An antibody Fv against the FDX-ACB domain of phenylalanine-tRNA ligase

The chemical problem at this site was to satisfy greasy side chains, charges and exposed backbone all at once. The target, the FDX-ACB domain of the phenylalanine-tRNA ligase beta subunit from Geobacter sulfurreducens, offered hydrophobic strand residues beside an arginine, and a loop running from a lysine to a glutamate. All structures and binding effects here came from calculation, with nothing measured.

The target sequence: SRFPDTFRDIAILVADETPAADIVRCIDGLRIREIESAAVFDLYKGVHVPEGKKSIAVRVRYRSTEKTLSDDEVSPLHQKVVDSLVAKLGATIR

The starting Fv: VH: EVQLVESGGGLVKPGGSLKLSCAASGFTFSDYAMSWVRQSPEKRLEWVATISDGGSSKYYPDSVKGRFTISRDNAKNTLYLQMSSLRSDDTAIYYCTRGDYWILALEYWGQGTILTVSS VL: DIVVTQSPKFMSTSAGDRVSITCKARQDIKRNLNWYQQKPGQSPKLLIYRASNRHTGVPDRFTGSGSGTDFTLTISSVQSEDVADYFCQQNFPYSLTFGAGTKLELK

Numbering runs sequentially along each chain. Antibody residues are marked VH or VL, and unmarked residues are the target's. At the start, CDR-H2 and CDR-L3 met the loop from Lys45 to Glu51, while CDR-H3 reached across to Ala11, Leu13 and Arg94.

1. With threonine in place of VH Tyr59, in CDR-H2, the mutant came out far behind the starting design in the prediction. The tyrosine had packed against Val47, and the mutant could not be placed reliably on the target. Threonine was probably too short to cover that valine.

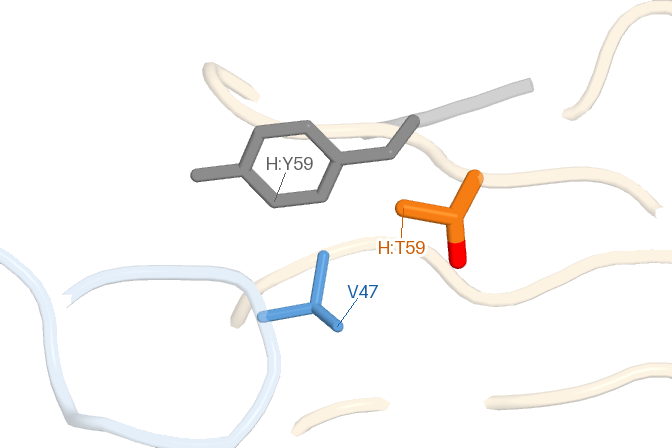
Threonine in place of VH Tyr59 near Val47, with the old side chain gray, the new one orange and target residues blue, as in all close-ups. The close-ups each come from a single predicted structure, whose polar contacts are dashed; a bond that most other predictions lack is treated as absent in the text.

2. Tryptophan in place of VH Asp53, also in CDR-H2, was inferior by the score. The aspartate had rested against Pro50, and no dependable complex emerged with tryptophan. Aromatic rings often pair well with proline, but this one may have been too bulky.

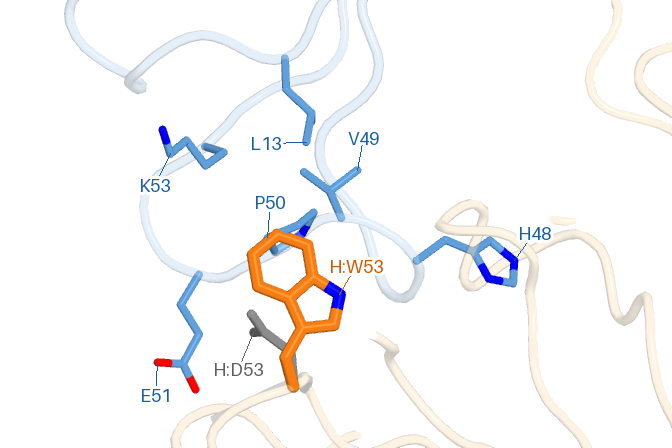
Tryptophan in place of VH Asp53, laid onto the earlier pose near Val49, Pro50 and Glu51.

3. Asparagine in place of VH Ser57 came out ahead in the prediction and became the best design so far. Both side chains only grazed Glu51 from CDR-H2, so the contacts did not explain the gain.

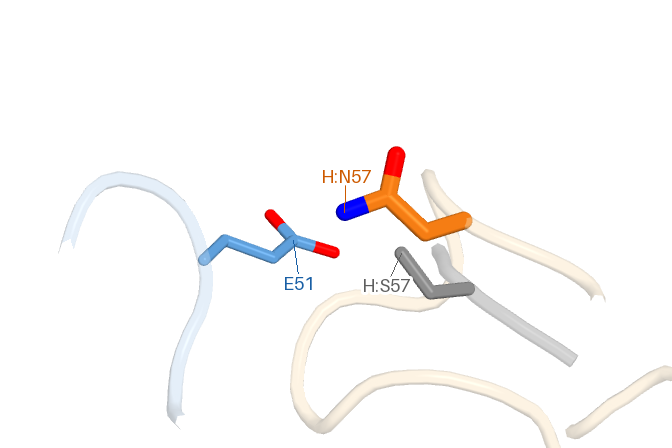
Asparagine in place of VH Ser57, shown with Glu51.

4. This mutant had phenylalanine in place of VH Gly99, tryptophan in place of VH Tyr101, leucine in place of VH Ile103 and aspartate in place of VL Asn32, and it was far inferior by the score. In CDR-H3, the glycine had brushed His48, the tyrosine had packed on Leu13 and Pro50, and the isoleucine had skimmed Arg94. The CDR-L1 asparagine had lain against Tyr44. The new binding mode was uncertain, and although crowding by larger rings was plausible, no single mutation could be blamed.

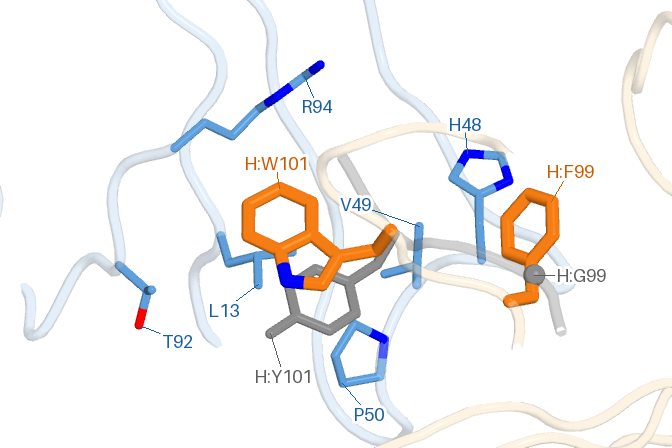
Tryptophan in place of VH Tyr101 and phenylalanine in place of VH Gly99, near Leu13, His48 and Pro50.

5. Lysine in place of VH Ser52, asparagine in place of VH Asp53, serine in place of VH Asn57 and serine in place of VH Gly99 together came out far ahead in the prediction. Where VH Ser52 had hydrogen-bonded to Glu51, the lysine bonded to the backbone of Gly46 and Val49 and packed along Val47 and Glu51. VH Asn53 kept the aspartate's contacts with Pro50 and the Glu51 backbone, without setting a negative charge beside that glutamate. The restored VH Ser57 now hydrogen-bonded to Glu51, and VH Ser99 to His48. VL Arg50 gained a salt bridge with Asp42, while VL Asn91 traded a hydrogen bond to Tyr44 for one to His48. A better polar match to the loop probably helped, though the credit belonged to the set, which was carried forward whole.

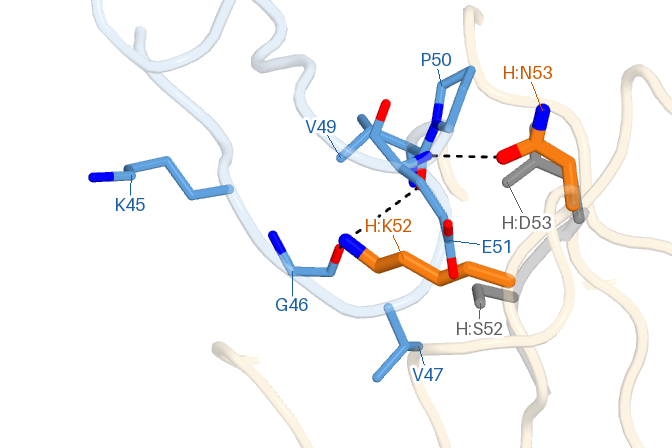
Lysine in place of VH Ser52 and asparagine in place of VH Asp53, with Gly46, Val47, Val49, Pro50 and Glu51.

6. Leucine in place of VH Gly55, phenylalanine in place of VH Trp102, phenylalanine in place of VL Tyr94 and histidine in place of VL Leu96 made a mutant far inferior to the best design so far by the score. The glycine had sat at the fringe of Glu51, and the tryptophan had covered Ala11 to Leu13 and Thr92 to Arg94. In CDR-L3, the tyrosine had hydrogen-bonded to the Lys45 backbone and the leucine had packed on Val47. With no trustworthy pose for the mutant, the cause remained open.

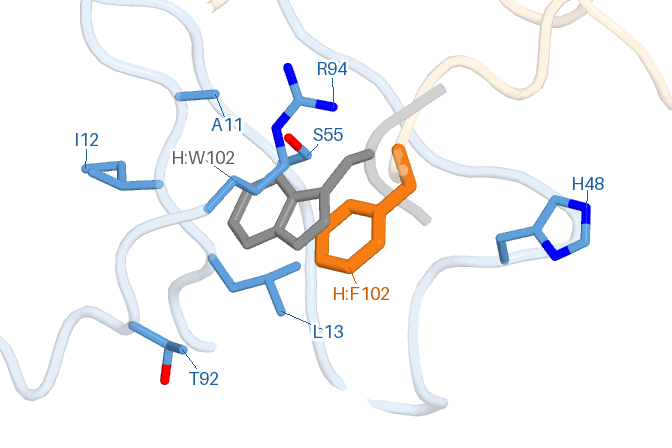
Phenylalanine in place of VH Trp102, near Ala11, Ile12, Leu13, Thr92 and Arg94.

7. Phenylalanine in place of VH Tyr101 came out about level in the prediction and was not kept. The ring still packed on Leu13 and Pro50, although contact with Val49 and the salt bridge from VL Arg50 to Asp42 dropped away. The hydroxyl apparently added little on this nonpolar patch.

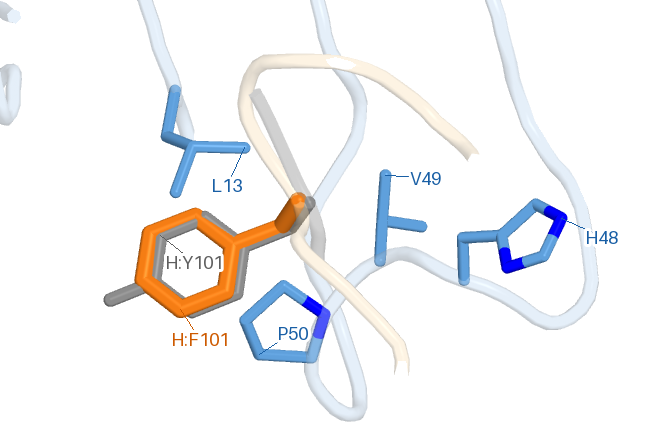
Phenylalanine in place of VH Tyr101, with Leu13, Val49 and Pro50.

8. With glutamine in place of VH Trp102, the design fell behind in the prediction. Glutamine hydrogen-bonded to the backbone of Ala11 and Arg94 and still touched Ile93 and Arg94, but gave up the packing on Ala11, Ile12, Leu13 and Thr92. VH Asp100 and VH Glu107 gained salt bridges to Arg94, while VL links to Asp42 and Lys45 were lost. The new polar contacts seemed a poor exchange for the indole's broad hydrophobic cover.

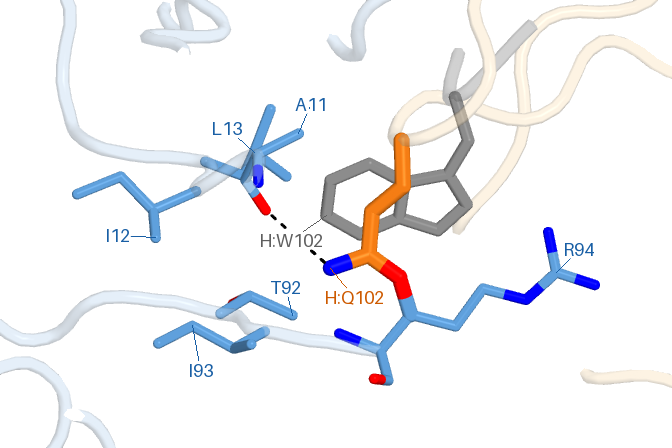
Glutamine in place of VH Trp102, with Ala11, Ile12, Leu13, Thr92, Ile93 and Arg94.

9. Isoleucine in place of VH Asp31, in CDR-H1, was essentially tied by the score, and the aspartate stayed. Either residue scarcely reached Pro50, which probably left the added hydrophobic surface with nothing to bury.

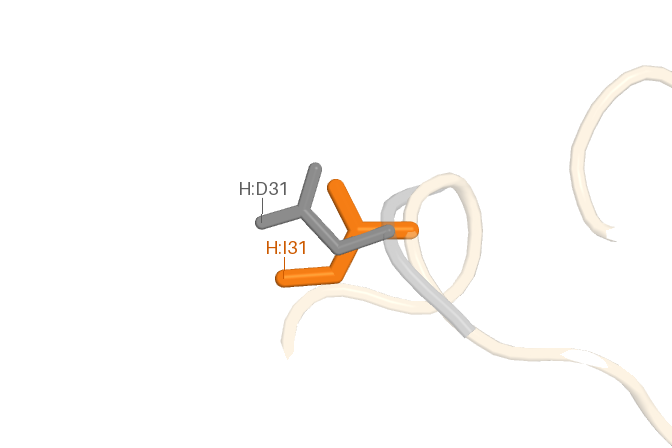
Isoleucine in place of VH Asp31, with no target residue near enough to be drawn.

10. Proline in place of VH Tyr101 proved far superior by the score and gave the new best design so far. It kept the packing on Leu13, Val49 and Pro50 and added a hydrogen bond from its backbone to Ser55. Nearby, VH Asp100 formed a salt bridge with Arg94, VH Trp102 bonded to the Thr92 backbone and VH Ile103 packed on Arg94, although VL Tyr94 lost its bond to Lys45. Proline restricts backbone rotation, so it may have held CDR-H3 in a shape that suited the site.

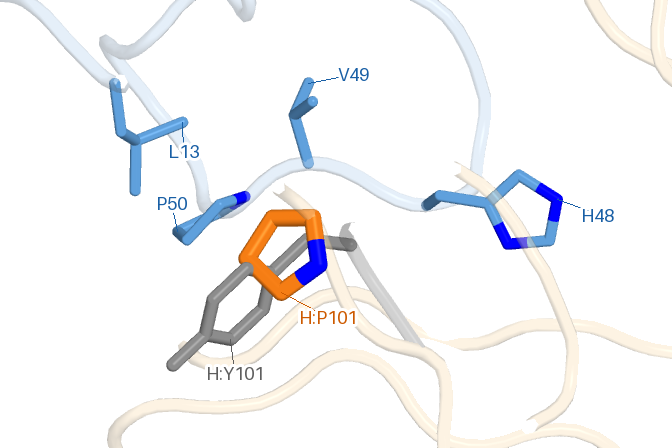
Proline in place of VH Tyr101, with Leu13, His48, Val49 and Pro50.

11. Isoleucine in place of VH Leu104, in CDR-H3, left the prediction about unchanged and was not adopted. Both isomers packed on Tyr44 and His48, and VL Asn91 picked up packing on Tyr44. These rings seemed indifferent to where the aliphatic side chain branched.

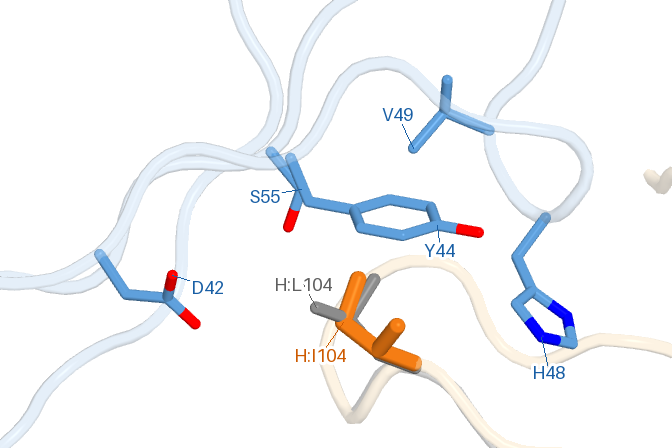
Isoleucine in place of VH Leu104, with Tyr44 and His48 among the surrounding residues.

12. By the score, phenylalanine in place of VH Tyr59 roughly matched the best design so far, which kept its tyrosine. Packing on Val47 survived, though VL Tyr94 lost touch with Gly46. Taken with the threonine mutant, this suggested that the ring mattered and the hydroxyl was dispensable.

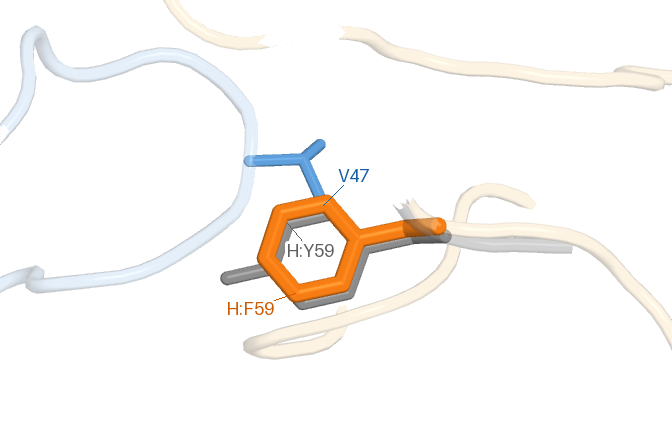
Phenylalanine in place of VH Tyr59, shown with Val47.

13. Leucine in place of VH Ser56, in CDR-H2, came out far behind in the prediction. Serine had hydrogen-bonded to Glu51 through both backbone and hydroxyl, and the mutant yielded no reliable complex. Leucine presumably removed a partner for the carboxylate and crowded it with hydrocarbon.

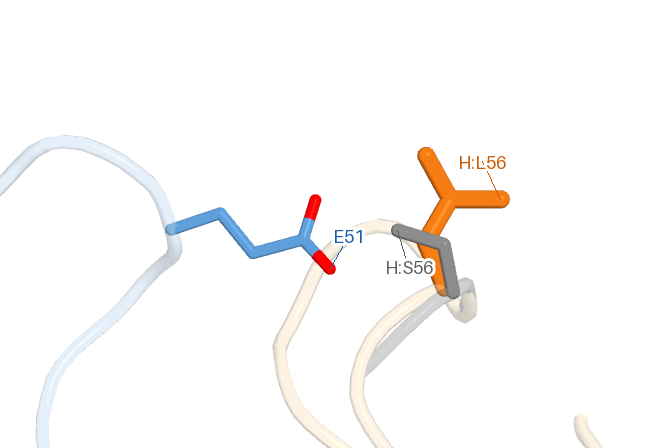
Leucine in place of VH Ser56, laid onto the earlier pose beside Glu51.

14. A mutant with threonine in place of VH Lys52, aspartate in place of VH Asn53, histidine in place of VH Ser99 and isoleucine in place of VH Trp102 was far inferior by the score. Threonine bonded to Glu51 but lost the lysine's hold on the backbone of Lys45, Gly46 and Val49. Aspartate kept the asparagine's contacts while bringing back a negative charge. Histidine retained the bond to His48 and also reached Val47, but VH Ala33 and VH Leu106 no longer packed on His48. Isoleucine kept much of the tryptophan's packing yet missed Thr92. Any of these changes could have contributed.

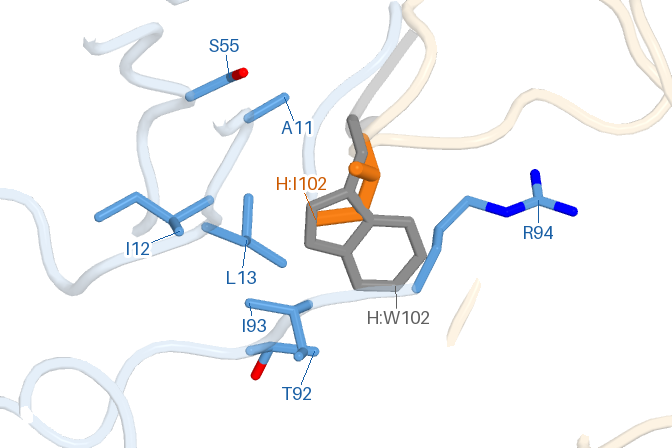
Isoleucine in place of VH Trp102, with Ala11, Ile12, Leu13, Thr92, Ile93 and Arg94.

15. Threonine in place of VH Asp100 put the design far behind in the prediction. The salt bridge to Arg94 vanished, and threonine found no lasting partner. VH Pro101 also lost its bond to Ser55 and VH Trp102 its packing on Ala11, and new contacts elsewhere, including one from VL Asn32 to Asp42, did not compensate. The charge pair may have helped seat all of CDR-H3.

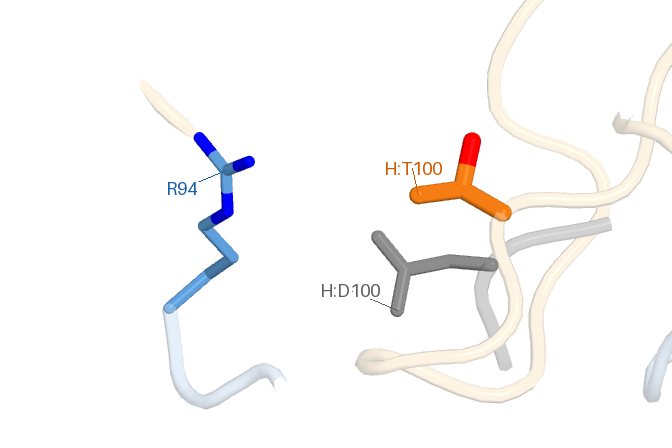
Threonine in place of VH Asp100, shown with Arg94.

16. Glutamate in place of VH Gly54, in CDR-H2, was far inferior by the score. The glycine had only just reached Glu51, and the mutant's placement was uncertain. Repulsion between the carboxylates could have been responsible, as could the loss of glycine's backbone freedom.

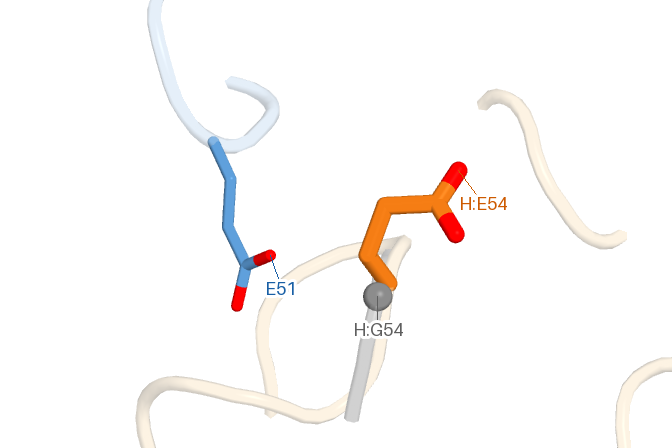
Glutamate in place of VH Gly54, laid onto the earlier pose near Glu51.

The best design overall was mutant 10, which came out far ahead of the start and had a confidently predicted interface. It carried VH Lys52, VH Asn53, VH Ser99 and VH Pro101, with VH Ser57 restored and VL unchanged.

The final Fv: VH: EVQLVESGGGLVKPGGSLKLSCAASGFTFSDYAMSWVRQSPEKRLEWVATIKNGGSSKYYPDSVKGRFTISRDNAKNTLYLQMSSLRSDDTAIYYCTRSDPWILALEYWGQGTILTVSS VL: DIVVTQSPKFMSTSAGDRVSITCKARQDIKRNLNWYQQKPGQSPKLLIYRASNRHTGVPDRFTGSGSGTDFTLTISSVQSEDVADYFCQQNFPYSLTFGAGTKLELK

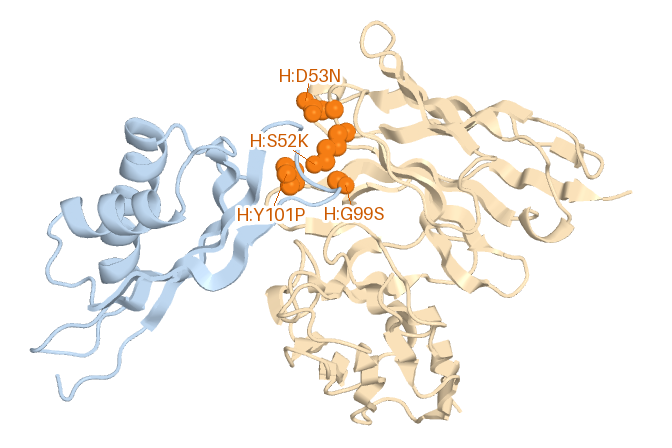
The whole final complex, with the target pale blue, the binder pale orange and side chains that differ from the start as orange spheres.

For the target's loop, the predictions favored an aromatic ring at VH 59 against Val47, a small hydrogen-bonding residue at VH 56 beside Glu51, and leucine or isoleucine at VH 104 on Tyr44 and His48. As a set, they also favored lysine at VH 52 to reach the loop backbone, neutral asparagine at VH 53, and serines at VH 57 and VH 99. Toward the strands and Arg94, they favored aspartate at VH 100 for the salt bridge, proline at VH 101 against Leu13, Val49 and Pro50, and tryptophan at VH 102 over the hydrophobic patch. They argued against bulk or added negative charge at VH 53 to 56 near Glu51, against replacing the rings at VH 59 and VH 102 with smaller polar side chains, and against removing the acid that faced Arg94.